Side-chain changes in a minibinder against a flavin reductase-like protein

The surface covered by this binder was a patchwork of helix, strand and loop, with both oily and charged side chains on display. It belonged to a flavin reductase-like domain-containing protein from Actinomycetes. All structures and outcomes here were computed rather than measured, with each binding change reflecting how a structure prediction model rated that variant's interface.

The target sequence: MSCRGAGPTTDEIKAFHRKFVTGVTIVTTGDGGEPRGLALNAFTSVTVTPAMVLVCVAKSSTTHDALFGADHFAVNLLSRDQLDVAGRFATKSPDKFTGLAWHFGEHGCPIIDDSCAHLEAEITMRVRTSTHTVFFGRVLNARSSDAAPLVYLGSAFFDGARLQPMAT

The starting design, an 80-residue minibinder: RLDIREARRVFREVIELAERRPFSADDQRILNLIRWLLASLEEAERRGDDDFDLSEFNEGIRQYMLRQARRLLREYRRRR

Modelled complex:
Amino acid sequence: MSCRGAGPTTDEIKAFHRKFVTGVTIVTTGDGGEPRGLALNAFTSVTVTPAMVLVCVAKSSTTHDALFGADHFAVNLLSRDQLDVAGRFATKSPDKFTGLAWHFGEHGCPIIDDSCAHLEAEITMRVRTSTHTVFFGRVLNARSSDAAPLVYLGSAFFDGARLQPMAT
Amino acid sequence: RLDIREARRVFREVIELAERRPFSADDQRILNLIRWLLASLEEAERRGDDDFDLSEFNEGIRQYMLRQARRLLREYRRRR
Repeated sequence: MSCRGAGPTTDEIKAFHRKFVTGVTIVTTGDGGEPRGLALNAFTSVTVTPAMVLVCVAKSSTTHDALFGADHFAVNLLSRDQLDVAGRFATKSPDKFTGLAWHFGEHGCPIIDDSCAHLEAEITMRVRTSTHTVFFGRVLNARSSDAAPLVYLGSAFFDGARLQPMAT
Repeated sequence: RLDIREARRVFREVIELAERRPFSADDQRILNLIRWLLASLEEAERRGDDDFDLSEFNEGIRQYMLRQARRLLREYRRRR
């Protein structure tokens, strides 16, 4: 009220983000044979040729240090039927993988079964901020299926199969 | 921000209601996630650990689940 910051309020930033539609990812890595992962939507493709992606991971995440010490990570794009997986990985529970259908990929990253797509990437650069590390990865493999994605918009989840294309 | 005590209370109420009456298959999927989230919140409380505010995205997931729990209470309480 009497104190004015130099930039936007937290509420203004949240309102902006609520307009940005995303998929839902589970970012995973192997930690000495132990699967590790977290839910996030701070993922983007940097370039297709050469294929490079990035993910932004909070230093407070229990998965951060495993990723920081890893050679590889996977990005699993959740399908419309996997809201329960998103919820599972949105916690710090030590049992995230118990009872979940998954397997190790060619480069040792956990791959969530029945996701609509996944990739494995070799970490090529880590950029630290005070709160996060940005992990850049060169994509080593990518697979997709016909399953429709889980969609996140406005703090709500949507069935990607129910999206209507715009008329042309 | 999510009110953790309120979320735990609402999650417990819907779980108790589900013990007394069947939920549809679609709503059972939501209920199973609510059970899992409640167990996670109760574990955090036992540890005295404030570990459920990792990111705005993860808070959004939890807020969505609270809205779903309230919907289930509305839909299944009025039946009797």

Each mutant carried one mutation in the binder and was compared with the parent, meaning the best design up to that point.

The first mutation, Asp51→Asn, removed a negative charge from a binder loop. The model could not place the starting design reliably on the target, so the aspartate had no known partners. Predicted affinity stayed about level, and the mutant's position was also uncertain.

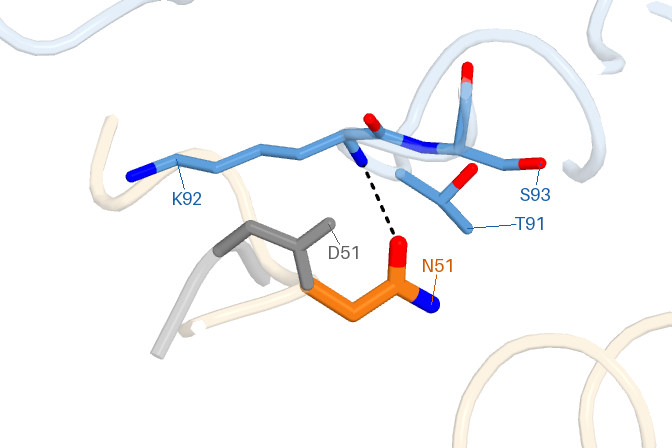
Asp51→Asn with the old binder laid onto the new pose, showing the old side chain in gray, the new one in orange and target Thr91, Lys92 and Ser93 in blue. In every panel, a dashed line is a polar contact in that particular model; only those that persist from model to model count as bonds in the text.

Next door, Phe52→Glu traded an aromatic ring, its contacts likewise unknown, for an acid. Computed binding hardly moved. The glutamate only grazed target Ser60, probably too lightly to matter.

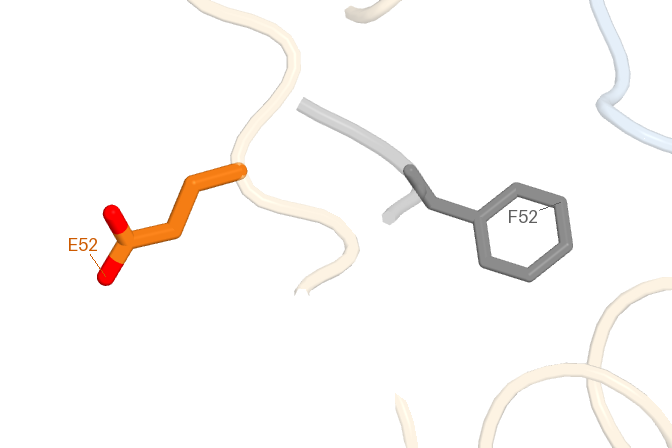
Phe52→Glu, with the old binder overlaid on the new pose and no target residue near enough to draw.

Trp36→Phe shrank an aromatic residue in the binder's second helix, again with no trustworthy contacts to go on. Predicted affinity was essentially unchanged, and the binder still lacked a settled position.

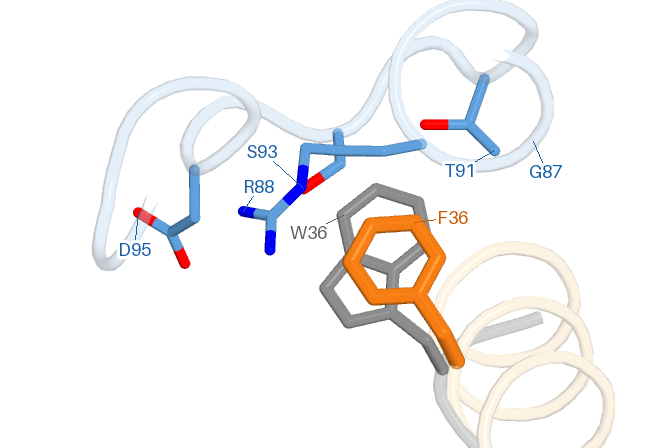
Trp36→Phe with target Gly87, Arg88, Thr91, Ser93 and Asp95.

Phe52→Asp put a shorter acid in place of the loop phenylalanine, whose partners remained undefined. It made little difference to computed binding. Like glutamate, aspartate merely brushed target Ser60, suggesting that a negative charge here had little to offer.

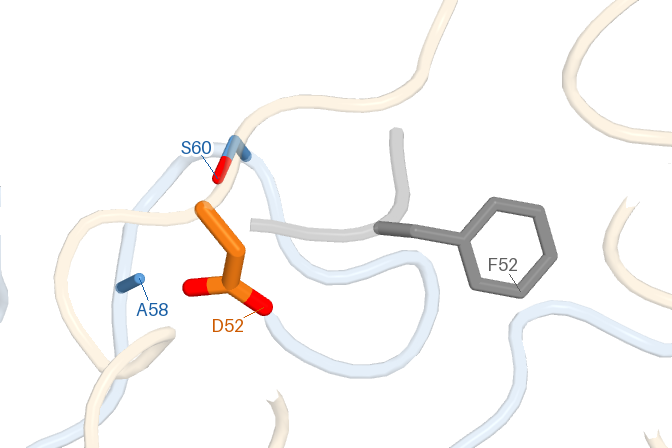
Phe52→Asp near target Ala58 and Ser60, with the old binder overlaid on the new pose.

Leu33→Ala cut a branched side chain in the second helix down to a methyl group. No contacts could be assigned to the leucine. Predicted affinity rose sharply, and this mutant became the parent. The binder now had a definite position, with Ala33 just reaching target Leu83, Asp84 and Gly87. Since the alanine touched so little, the likely benefit was the removal of bulk that had kept the binder's helix from settling against the target's.

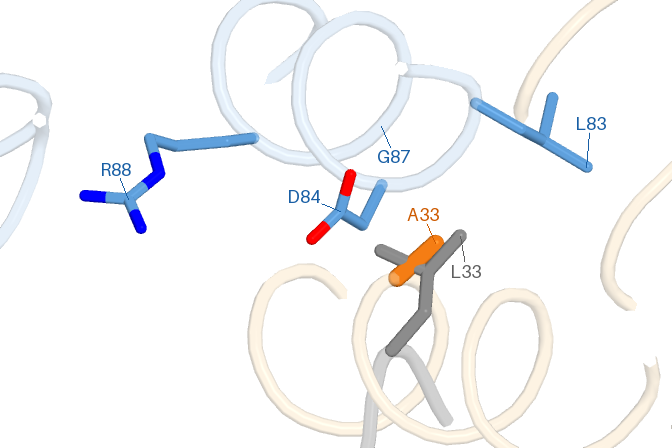
Leu33→Ala facing target Leu83, Asp84, Gly87 and Arg88.

Leu54→Lys added a positive charge at a loop position that made a backbone hydrogen bond to target Ser60. Computed binding held steady. The lysine kept only a faint contact with that serine, so neither the bond nor the leucine side chain seemed essential.

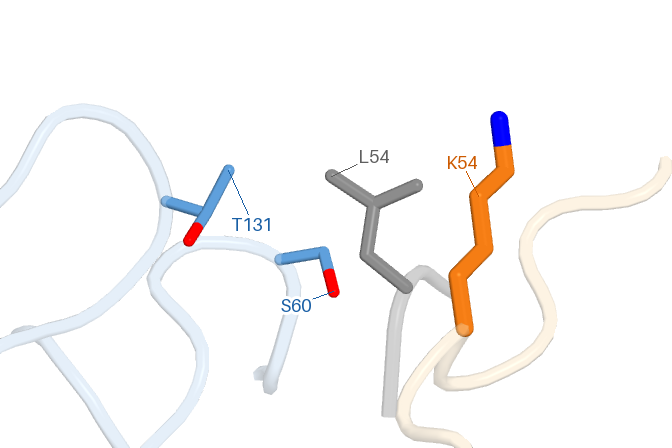
Leu54→Lys near target Ser60 and Thr131.

In the third helix, Phe57→Val replaced a ring that nestled among target Val24, Ala39, Leu40, Asn41 and Tyr152. Predicted affinity fell steeply, and the model could no longer place the binder with confidence. Valine is hydrophobic too, but it was probably too short to fill this largely nonpolar site.

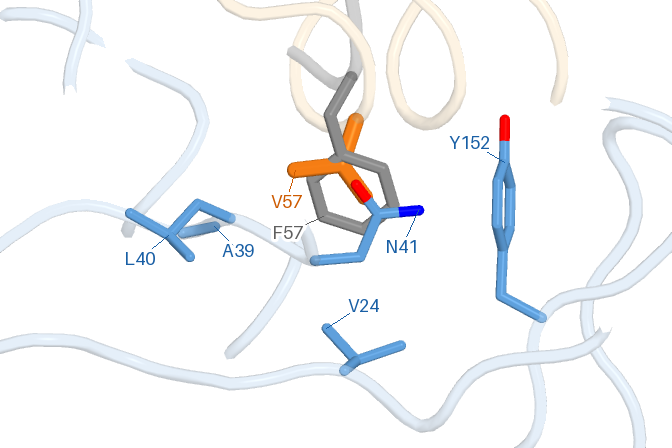
Phe57→Val among target Val24, Ala39, Leu40, Asn41 and Tyr152.

Trp36→Tyr altered a residue that, in the Ala33 parent, lay against target Arg88, Ser93, Asp95 and Lys96. Computed binding went down. Of those partners, tyrosine kept only Arg88, although binder Ala33 drew closer to target Asp84. Tryptophan's double ring apparently spanned the target's helix and loop better than a single ring could. The neutral result with phenylalanine had come in a design with no settled interface to lose.

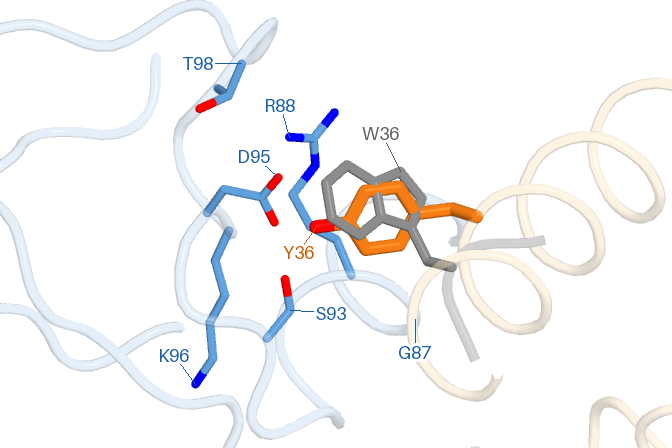
Trp36→Tyr with target Arg88, Ser93, Asp95 and Lys96.

Asp53→His changed a loop residue in light contact with target Ser60 and Lys92. Predicted affinity was about the same as the parent's. Histidine skimmed the same pair, while binder Leu54 gained packing against target Lys92 and binder Arg62 lost a hydrogen bond to the backbone of target Ala90. Those shifts may have offset each other.

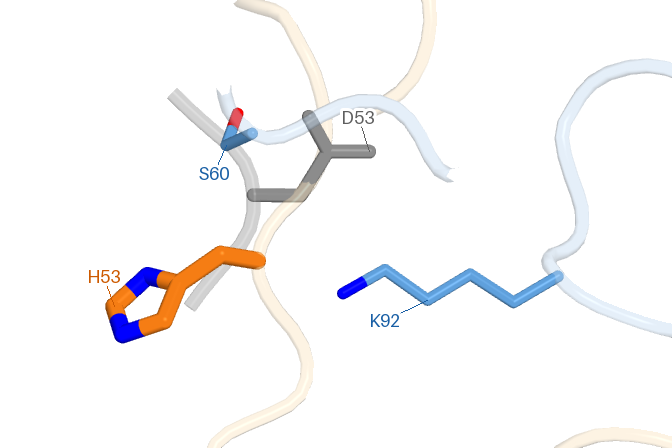
Asp53→His beside target Ser60 and Lys92.

Asp51→Glu lengthened an acid that formed a salt bridge with target Lys92. There was no clear change in computed binding. The glutamate barely reached the lysine, and binder Trp36 lost its packing against target Ser93. The contacts did not explain why these losses were tolerated.

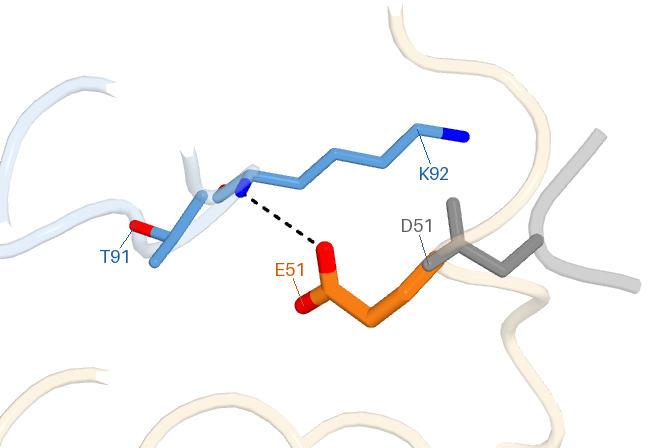
Asp51→Glu beside target Thr91 and Lys92.

Ser55→Tyr placed a large ring at a loop position that had no consistent contact with the target. Predicted affinity was lower. Yet the tyrosine rested on target Leu40, and binder Arg29 and Glu56 gained contacts with target Asp81 and Lys14, respectively. The added contacts left the drop unexplained, though the bulky ring may have strained the loop.

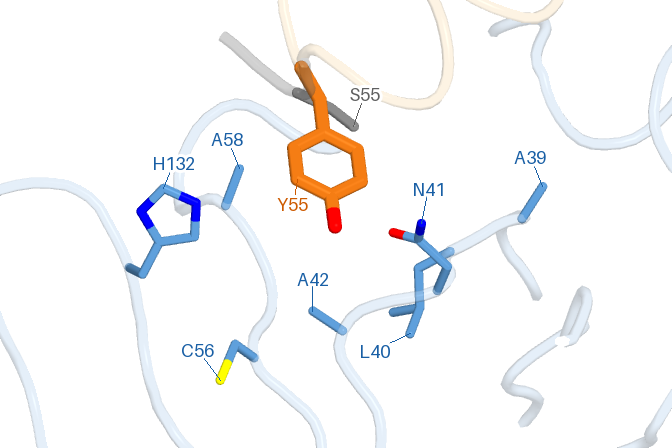
Ser55→Tyr near target Ala39, Leu40, Asn41 and His132.

Ile61→Glu put an acid into the third helix, where isoleucine sat against target Ala90 and Phe157. Computed binding went down. The glutamate still touched Phe157 and formed a hydrogen bond to the backbone of target Gly87, but lost Ala90. Binder Arg29 and Phe57 also picked up packing against target Asp81 and Phe157, respectively. The cost of taking a charge out of water and into a hydrophobic patch probably outweighed these gains.

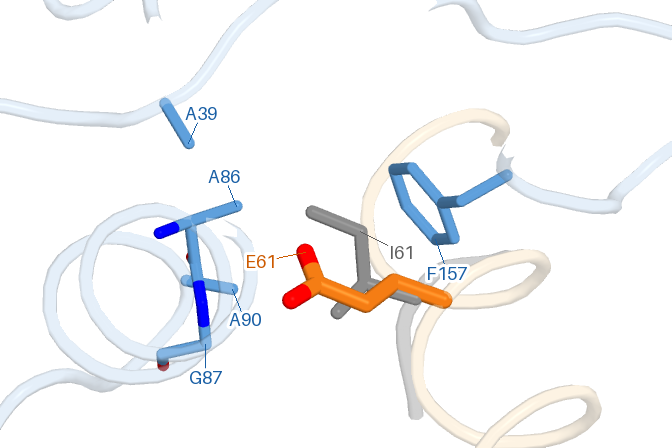
Ile61→Glu among target Ala86, Gly87, Ala90 and Phe157.

Asn32→Thr changed a second-helix residue that only grazed target Asp84. Predicted affinity rose, and Thr32 joined Ala33 in a new parent. The threonine fitted against Asp84, binder Arg29 packed against target Asp81, and binder Phe52 gained a backbone hydrogen bond to target Lys92. The compact, branched side chain may have let the helix sit more snugly.

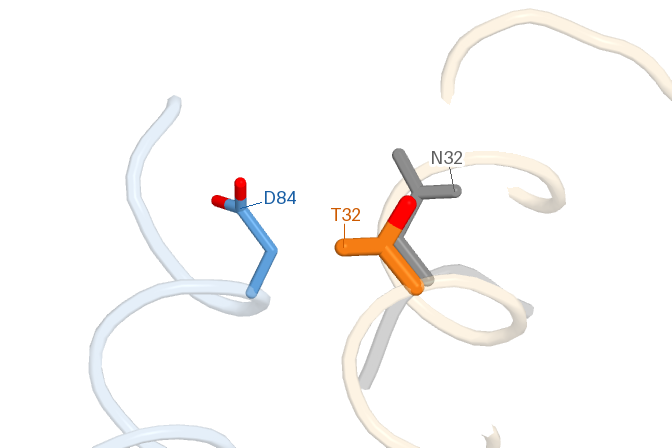
Asn32→Thr next to target Asp84.

Leu54→Ile moved the branch point of a side chain that, in this parent, only brushed target Ser60. Computed binding stayed put, and isoleucine made the same slight contact. Together with the lysine result, this suggested a position with little side-chain preference.

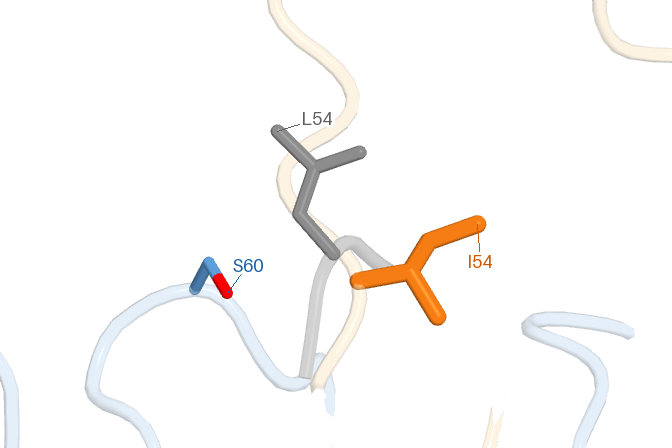
Leu54→Ile next to target Ser60.

Ser40→Asp introduced an acid farther along the second helix, where serine leaned on target Thr91. Computed binding went up, and the mutation was carried forward with Thr32 and Ala33. Aspartate kept the Thr91 contact and added a hydrogen bond to the backbone of target Lys92. A carboxylate is a good acceptor for a backbone NH, and this bond plausibly helped fasten the helix to the target's loop.

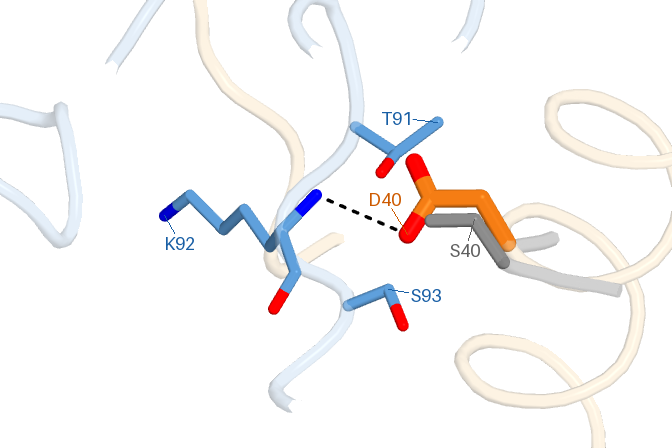
Ser40→Asp with target Thr91, Lys92 and Ser93.

Arg29→His replaced a second-helix arginine that engaged target Asp81 through packing, a salt bridge and a hydrogen bond to its backbone. Predicted affinity fell. Histidine bonded to target Asp84 instead, and binder Arg62 gained a hydrogen bond to the backbone of target Ala90. Being shorter and mostly uncharged, histidine likely could not reproduce arginine's hold on Asp81.

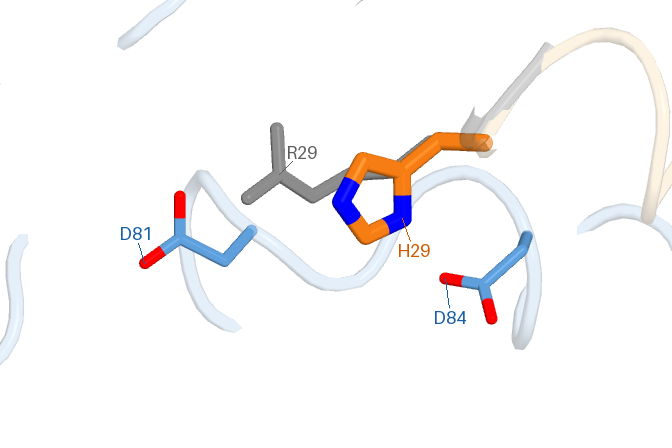
Arg29→His with target Asp81 and Asp84.

The best design overall combined Leu33→Ala, Asn32→Thr and Ser40→Asp. Its predicted affinity was far higher than the starting design's, and its interface was modelled with confidence.

Its sequence: RLDIREARRVFREVIELAERRPFSADDQRILTAIRWLLADLEEAERRGDDDFDLSEFNEGIRQYMLRQARRLLREYRRRR

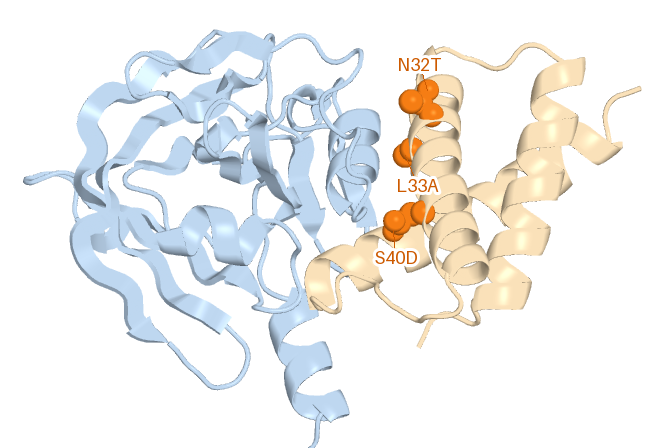
The whole final complex, with the target in pale blue, the binder in pale orange and the side chains that differ from the start as orange spheres.

Against this target, the predictions favored two helices with different jobs. The binder's third helix supplied hydrophobic anchors: a large ring at position 57 for the site around target Val24 and Tyr152, and a nonpolar side chain at 61 against target Ala90 and Phe157. Binder Tyr64 and Met65 extended that face but were not varied. The second helix did best with compact residues at 32 and 33 facing the target's helix, a long cation at 29 for target Asp81, a broad tryptophan at 36, and a hydrogen-bond acceptor at 40 for the backbone of target Lys92.

The predictions disfavored bulk at binder positions 33 and 55, shorter side chains at 29, 36 and 57, and an acid at 61. Loop positions 51 to 54 tolerated every substitution tried, but none of those changes raised computed binding.